Mutations in a minibinder against a DUF7793 domain-containing protein

The target is a DUF7793 domain-containing protein from Flavobacteriaceae.

Target sequence: MGKTGYGNNQVADIHIDNGILHFVYKPNTILNLKNATAAVNQRLAVQKDRAYPIFCDVRGLVSSDKEGRDYLAKQGSVLVKAVGILASDPLTNRIISFYMNNSKPRIPTKVFSQRFAALSFLEKFTGSK

Starting binder sequence: MSELERLERLYEQLLQDFEDYVEEYLNSGDGSISEESFKNYYSEFQELAALIRISIIIRRAQQ

A model of the two together, with the target as the first chain:
């Protein structure tokens, strides 16, 4: 039984509730290639080949770099039906919205200032497929 | 990391991403980035860059 993959590879708290995967970045997380890779692997392990709408709480992120963002733009969409992103403040919301709008995501993706709005958006995608 | 440091990193990243986008636009002779798309990107970039710079100026003055 190999345990080396379980060490410090957890960058988020993940659980599934009412057909929505809740992905909450831990405090003081830097979104670089290493952590982006770990985040996607962590999510996929929980999903077990099923696609989900994703509630993504990014309030724990303190910075990002291009390699991390690019990795999420490619592999981050695997088995994802939609993404609702919760941002911490208006400036951060503007920055995330700018990057999302210009990355041309293949899946429905929106940024919200309030949790309930993000979850309401995602509820439309909880059907089986 | 301090809030000023965070804002400075955000500004640097935004400038680099804009430079990359401009290069992509100028090298896309086949029109993969339309003039309208470029103008919209540039407008949003200008607004966001100004907001971050203002935030940096205020933070420096408060030190």
């Amino acid at each position: 039984m190999g345990k080396t993959g379980y060490g410090n590879n957890q960058v988020a708290d993940i659980h599934i509730d009412n057909g929505i995967l809740h992905f909450v970045y831990k405090p003081n997380t830097i979104l670089n290639l290493k952590n982006a890779t770990a985040a996607v692997n962590q999510r996929l392990a929980v999903q077990k080949d099923r696609a989900y709408p994703i509630f993504c709480d990014v309030r724990g992120l303190v910075s990002s770099d291009k390699e991390g963002r690019d990795y999420l733009a490619k592999q981050g969409s695997v088995l994802v039906k939609a993404v609702g992103i919760l941002a911490s403040d208006p400036l951060t919301n503007r920055i995330i919205s700018f990057y999302m709008n210009n990355s041309k995501p293949r899946i429905p993706t929106k940024v919200f200032s309030q949790r309930f709005a993000a979850l309401s958006f995602l509820e439309k995608f909880t059907g089986s497929k | 990391m301090s809030e000023l440091e965070r804002l400075e990193r955000l500004y640097e990243q935004l400038l680099q991403d804009f430079e990359d986008y401009v290069e992509e636009y100028l090298n896309s002779g086949d029109g993969s980035i339309s003039e309208e798309s470029f103008k919209n990107y540039y407008s949003e970039f200008q607004e966001l860059a100004a907001l971050i710079r203002i935030s940096i100026i205020i933070r420096r003055a408060q030190q």

Every structure and outcome here is computed, and none is measured.

1. L10->F and L14->R change two leucines on the binder's first helix, which rest against target I95 and F98, respectively. The model suggests that the pair leaves affinity far lower than before, and the starting design remains the baseline. No reliable pose emerges. A charged arginine probably suits the aromatic F98 less well than leucine does, though the bulkier ring at position 10 could also be responsible.

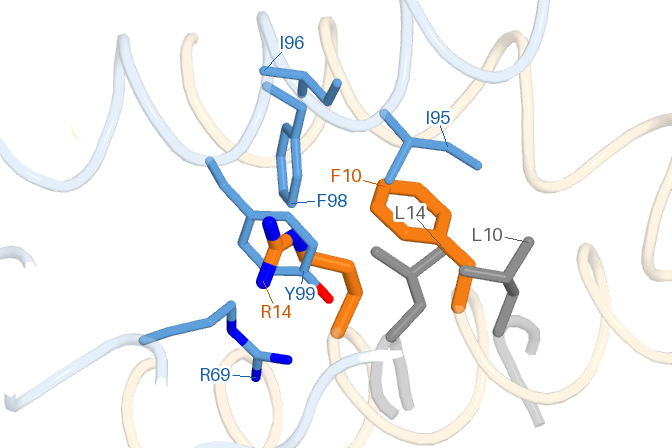
L14->R and L10->F are overlaid on the earlier pose near target R69, I95, F98 and Y99, with old side chains gray, new ones orange and target residues blue. Only one of the repeated predictions is pictured each time, with dashes for its possible hydrogen bonds; only those that persist from model to model count as bonds in the text.

2. Y25->V changes a residue with no stable target contact, and S55->H one on the second helix that grazes target L91. Together they likely leave complex formation about unaffected, so neither is kept. H55 reaches far enough to pack against L91, while V25 makes no lasting contact. The added packing brings no evident benefit in this pairing.

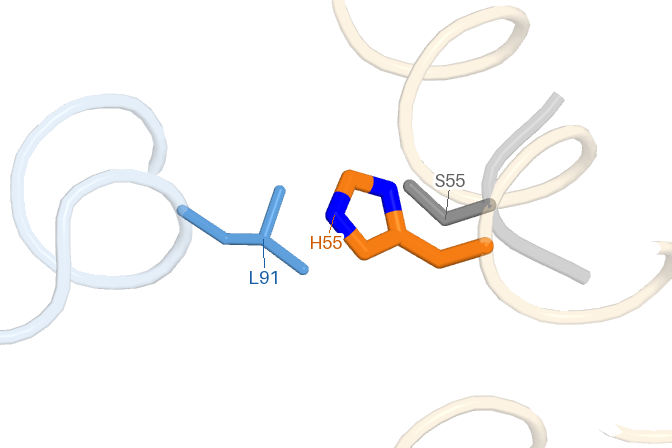
S55->H is shown beside target L91.

3. Consider L14->D with F45->D, where the leucine packs against target F98 and the phenylalanine brushes it from the second helix. Relative to the baseline, predicted affinity is sharply lowered, and the binder cannot be placed with confidence. Aspartate is costly to remove from water and a poor helix former, so either mutation could spoil the greasy surface facing F98.

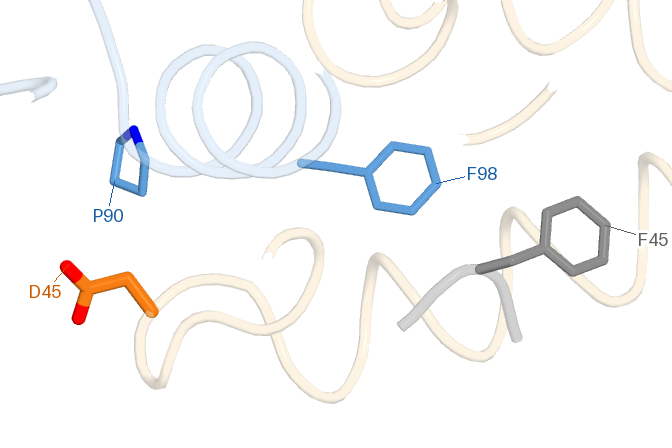
F45->D is overlaid on the earlier pose near target P90 and F98.

4. L48->W enlarges a second-helix residue that lies against target R94, I95 and F98. The design gives a large predicted affinity loss and no dependable pose. As the only mutation, it shows that this position is sensitive. Leucine apparently fits among these target side chains in a way that the broad, rigid indole cannot.

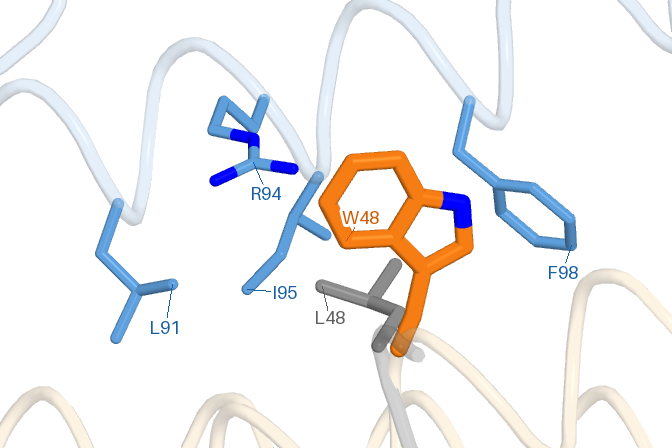
L48->W is shown with target L91, R94, I95 and F98.

5. R9->K alters a residue that skims the target loop at S63, and L14->W replaces the leucine against target F98. Relative to the baseline, the pair greatly weakens the modelled association, leaving the pose uncertain. Lysine preserves the charge at a marginal contact, so tryptophan is the likelier cause. If so, position 14 depends on size as well as hydrophobicity.

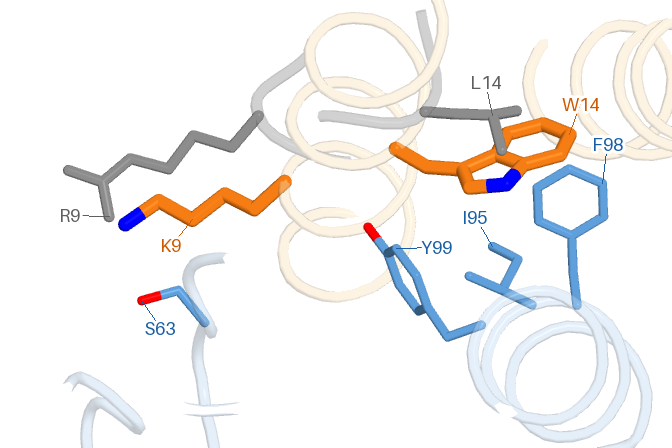
L14->W and R9->K are shown with target S63, I95, F98 and Y99.

6. S2->T, in the binder's opening loop, and Q16->K, on its first helix, change residues with no persistent target contact. The binder is predicted to end up binding about as well as before, and the baseline stands. Neither new side chain engages the target, which probably explains the indifference.

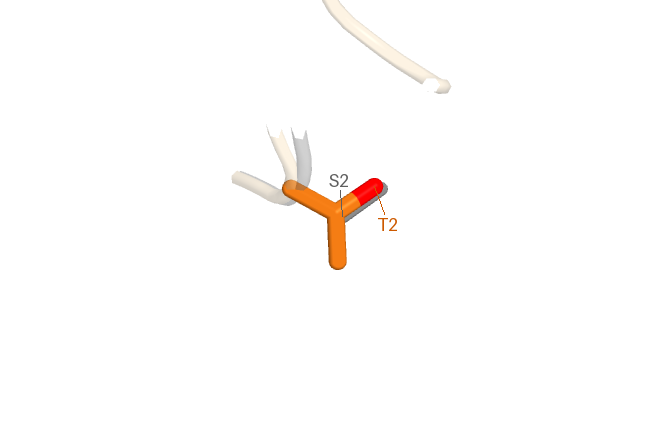
S2->T is shown with the old binder overlaid on the new pose and no target residue near enough to draw.

7. Y41->F, F45->G and L48->A all trim the second helix. Y41 packs against target F98 and N102, F45 grazes F98, and L48 meets R94, I95 and F98. The model suggests that affinity falls far below the baseline, with no trustworthy pose. The design strips away much of the nonpolar surface facing the target helix, and glycine may also loosen the binder's own helix. The individual costs cannot be separated.

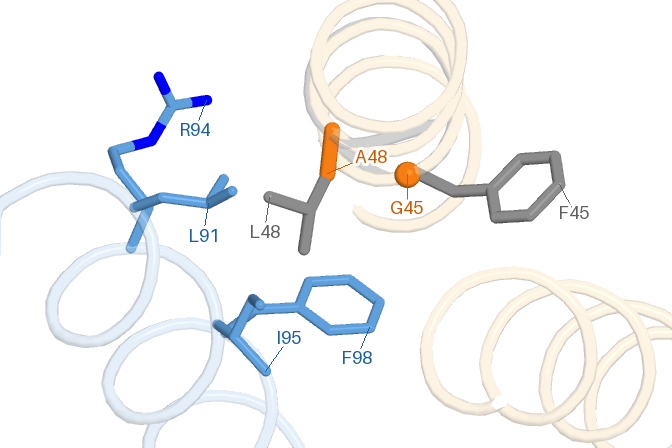
L48->A and F45->G are overlaid on the earlier pose near target L91, R94, I95 and F98.

8. L14->A shortens the leucine against target F98, while D20->S changes a residue without a regular contact. The pair likely disfavors complex formation, and the pose is again unresolved. Alanine may be too short to cover F98. Charged, larger and smaller replacements for L14 have now all been unfavorable, although each came with another mutation.

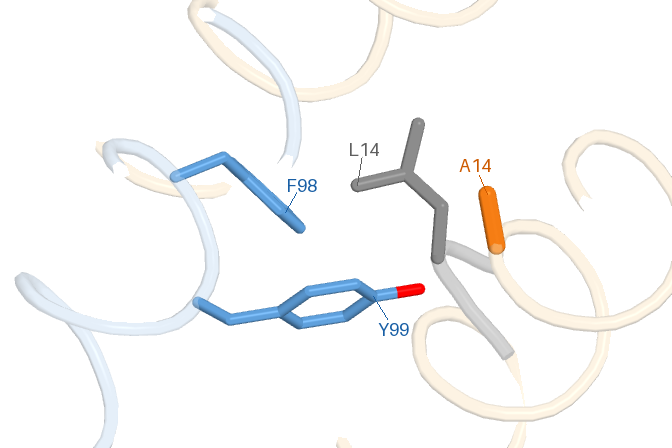
L14->A is shown with target F98 and Y99.

9. Consider D17->I, on the first helix, where the aspartate forms a salt bridge with target R69 and both packs against and hydrogen-bonds to target Y99. Predicted affinity is raised, and this design becomes the baseline. I17 packs against F98 and Y99, and the pose shifts. Binder Y21 and E24 now reach target N102, by packing and a hydrogen bond respectively, and binder Y41 hydrogen-bonds to the F98 backbone. Binder M1 leaves target V62, and binder L48 leaves target I95. Covering the aromatic pair, together with the new contacts, seems to outweigh what is lost.

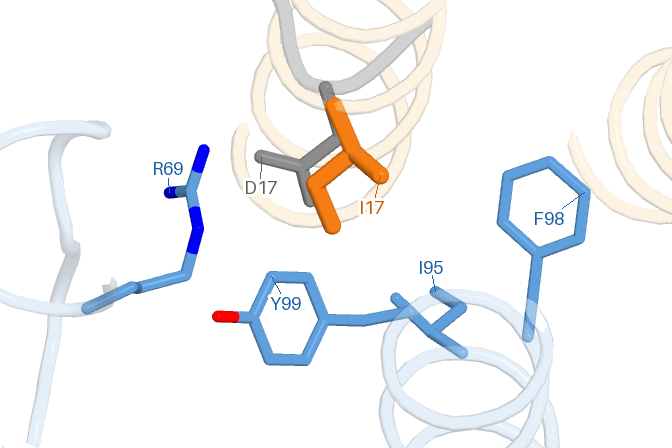
D17->I is shown with target R69, I95, F98 and Y99, with the old binder overlaid on the new pose.

10. L10->I changes a leucine now touching target L91 and I95, and Q13->E a glutamine that skirts the target loop from V62 to S64. The result is a predicted affinity loss, so the baseline holds. I10 retains only I95, while E13 forms a salt bridge with target R69 and a hydrogen bond to target Y99. The pose moves, separating binder R6 from target D89, and binder Y21 and E24 from target N102. The new polar contacts may not repay those losses.

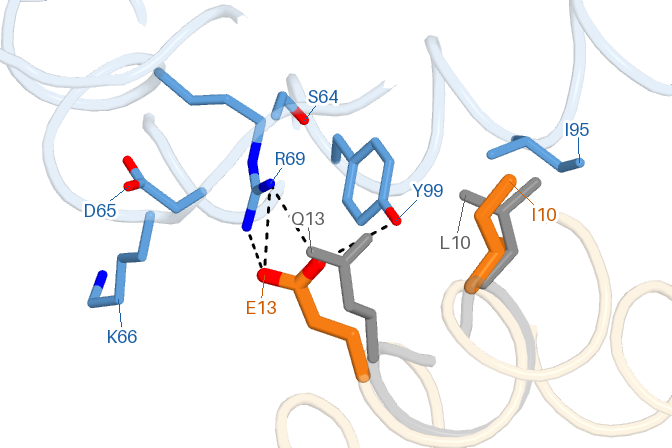
Q13->E and L10->I are shown with target S64, D65, K66, R69, I95 and Y99, with the old binder overlaid on the new pose.

11. L10->F, E24->D and L51->E come together. L10 packs against target L91 and I95, E24 hydrogen-bonds to target N102, and L51 lightly contacts target L91 and R94. Relative to the baseline, the predicted association is much weaker. F10 spreads across target D89, L91, T92 and I95, while D24 and E51 form salt bridges with target K66 and R94. However, binder E47 loses R94, L48 trades F98 for I95, and I52 loses I95. The new contacts may displace better ones, though no mutation can be singled out.

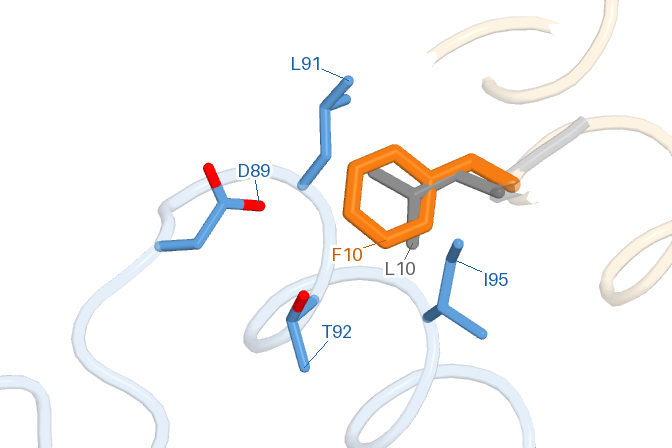
L10->F is shown with target D89, L91, T92 and I95.

12. Q62->K changes a residue near the binder's C-terminus that has no consistent target contact. The design is expected to bind about as well as the baseline and is not carried forward. K62 also stays clear of the target, so its charge probably matters little. Binder I52 loses its packing against target I95, at no apparent cost.

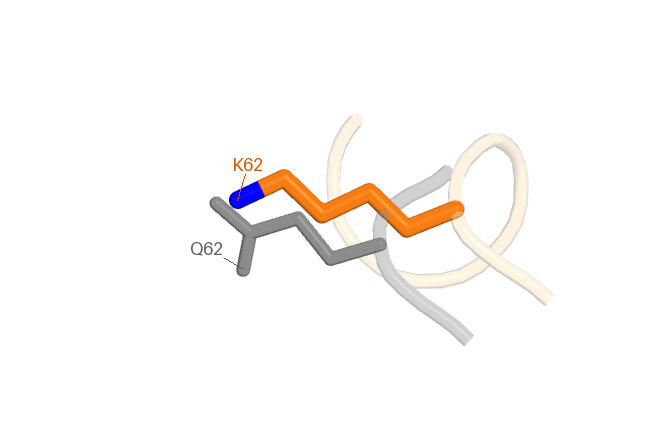
Q62->K is shown with no target residue close enough to draw.

13. Y21->K replaces the first-helix tyrosine that lies against target N102. The model suggests that this leaves affinity far lower than before, with no convincing pose. A flexible, charged lysine cannot supply the ring's flat surface, on which the arrangement in this I17 baseline may depend.

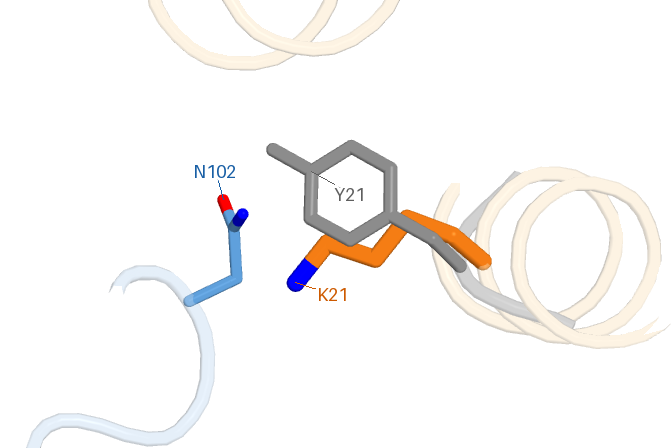
Y21->K is shown beside target N102.

14. F18->H changes a ring that just reaches target F98, and D20->E lengthens an acid that now packs against target K66 and forms a salt bridge with target R69. The pair likely disfavors complex formation and is dropped. E20 preserves both interactions, but H18 has no stable contact. Binder I17 loses F98, and the hydrogen bonds from binder E24 and Y41 disappear. The more polar histidine may unsettle the packing around F98, although it is not tested alone.

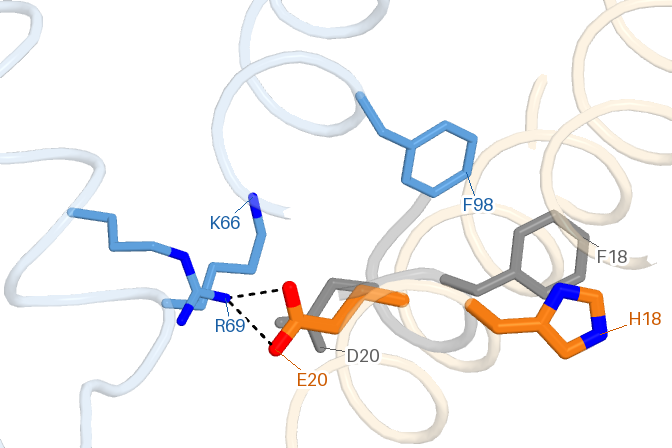
D20->E and F18->H are shown with target K66, R69 and F98.

15. Consider E44->V, on the second helix, where glutamate packs against target F98 and hydrogen-bonds to target N101. Predicted affinity drops steeply, and no clear pose is found. Glutamate plausibly does double duty, laying its methylene groups on the ring while its tip reaches a polar partner. Valine is shorter and has no such tip.

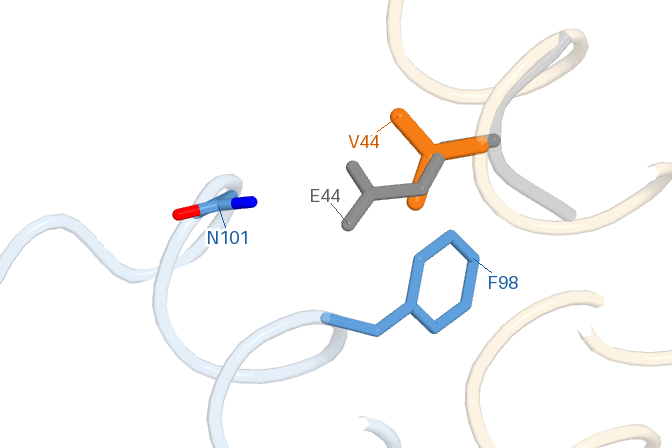
E44->V is overlaid on the earlier pose near target F98 and N101.

16. R9->L changes a residue that brushes target V62, and S55->H one that has no stable contact in this baseline. The design gives a predicted affinity gain and becomes the baseline, carrying both mutations along with I17. L9 and H55 only graze target V62 and L91, respectively, while binder L51 gains packing against L91. Better coverage of that leucine may help, but such modest changes do not fully explain the gain or show which mutation supplies it.

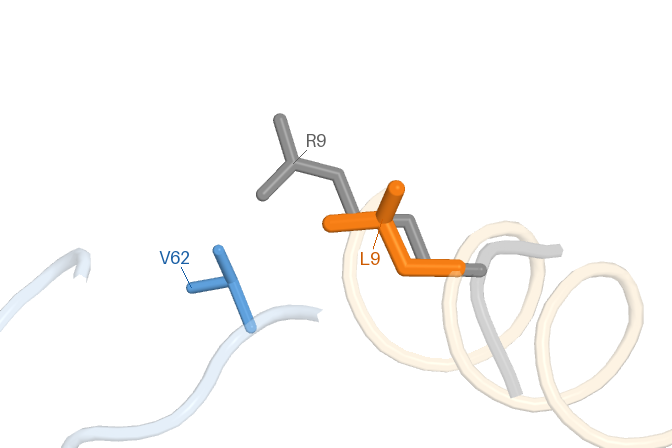
R9->L is shown beside target V62.

17. E44->N replaces the glutamate that packs against target F98 and hydrogen-bonds to target N101. Relative to the baseline, it greatly weakens the modelled association. N44 still touches F98, but the hydrogen bond is gone. Taken with the valine result, this suggests that neither a nonpolar nor a short polar side chain suffices, and that glutamate's reach, its charge or both are needed.

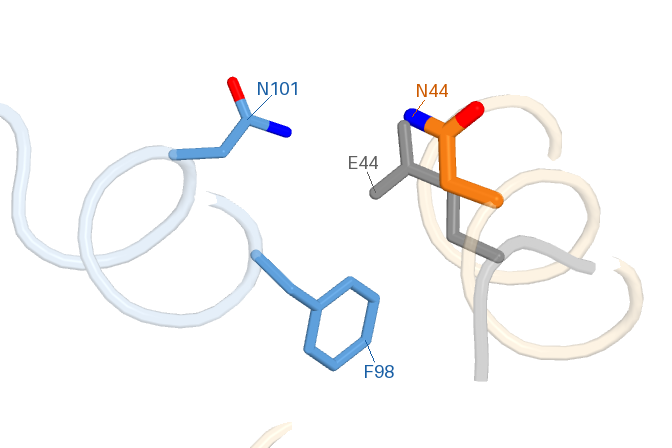
E44->N is shown with target F98 and N101.

18. L10->I, I17->D and Y21->K all lie on the first helix. L10 packs against target T92 and I95, I17 against F98 and Y99, and Y21 against N102. The binder is predicted to end up binding better, and all three mutations are kept. I10 holds I95, D17 restores the R69 salt bridge and Y99 hydrogen bond, and K21 makes no steady contact. Binder R6 trades target D89 for V62, binder Q13 gains target D65, binder E44 hydrogen-bonds to N102, and binder D20 releases target K66 and R69. Each mutation runs against an earlier result, so context evidently matters. Y21 may be dispensable once D17 again anchors the helix, but no design isolates that effect.

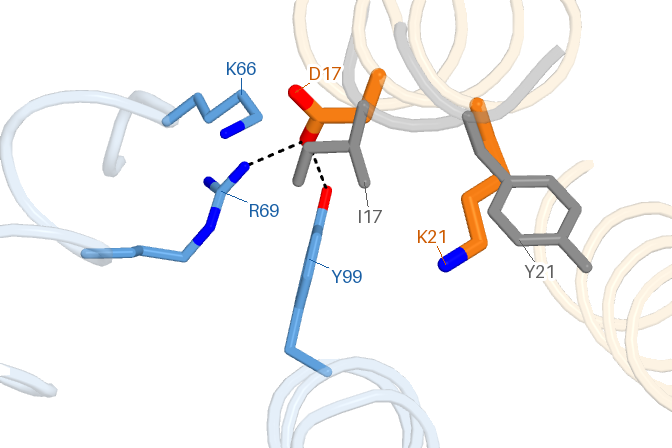
I17->D and Y21->K are shown with target K66, R69 and Y99, with the old binder overlaid on the new pose.

Design 18 is the best overall, with a confidently modelled interface and predicted binding far better than the start. Its net mutations are R9->L, L10->I, Y21->K and S55->H.

Final binder sequence: MSELERLELIYEQLLQDFEDKVEEYLNSGDGSISEESFKNYYSEFQELAALIRIHIIIRRAQQ

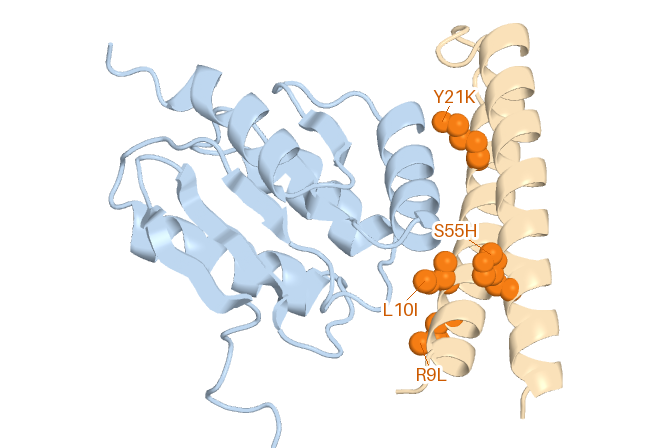
The final complex has the target in pale blue, the binder in pale orange and the side chains that differ from the start as orange spheres.

The predictions favor a closely fitted nonpolar surface over target I95 and F98. Leucine suits binder positions 14 and 48, supported by aromatic Y41 and F45 against F98, and by I52 and a leucine or isoleucine at 10 against I95. Binder L51 and H55 cover target L91, though the histidine's own contribution is unproven.

Around that patch, the predictions favor well-placed acids. Binder E44 has the clearest support, spanning target F98 and a neighboring asparagine, N101 or N102, while binder E47 pairs with target R94. Positions 17 and 21 are best chosen together: aspartate at 17 engages target R69 and Y99 and is compatible with K21 in the final design, whereas isoleucine at 17 appears to need Y21.

The predictions argue against tryptophan at 48, shorter side chains at 44, and combinations that shrink, enlarge or charge L14 or strip the ring from F45. Extra salt bridges bring no predicted benefit in the designs where they come at the expense of existing contacts, and the mutations tried at binder positions 2, 16 and 62, away from the target, change little.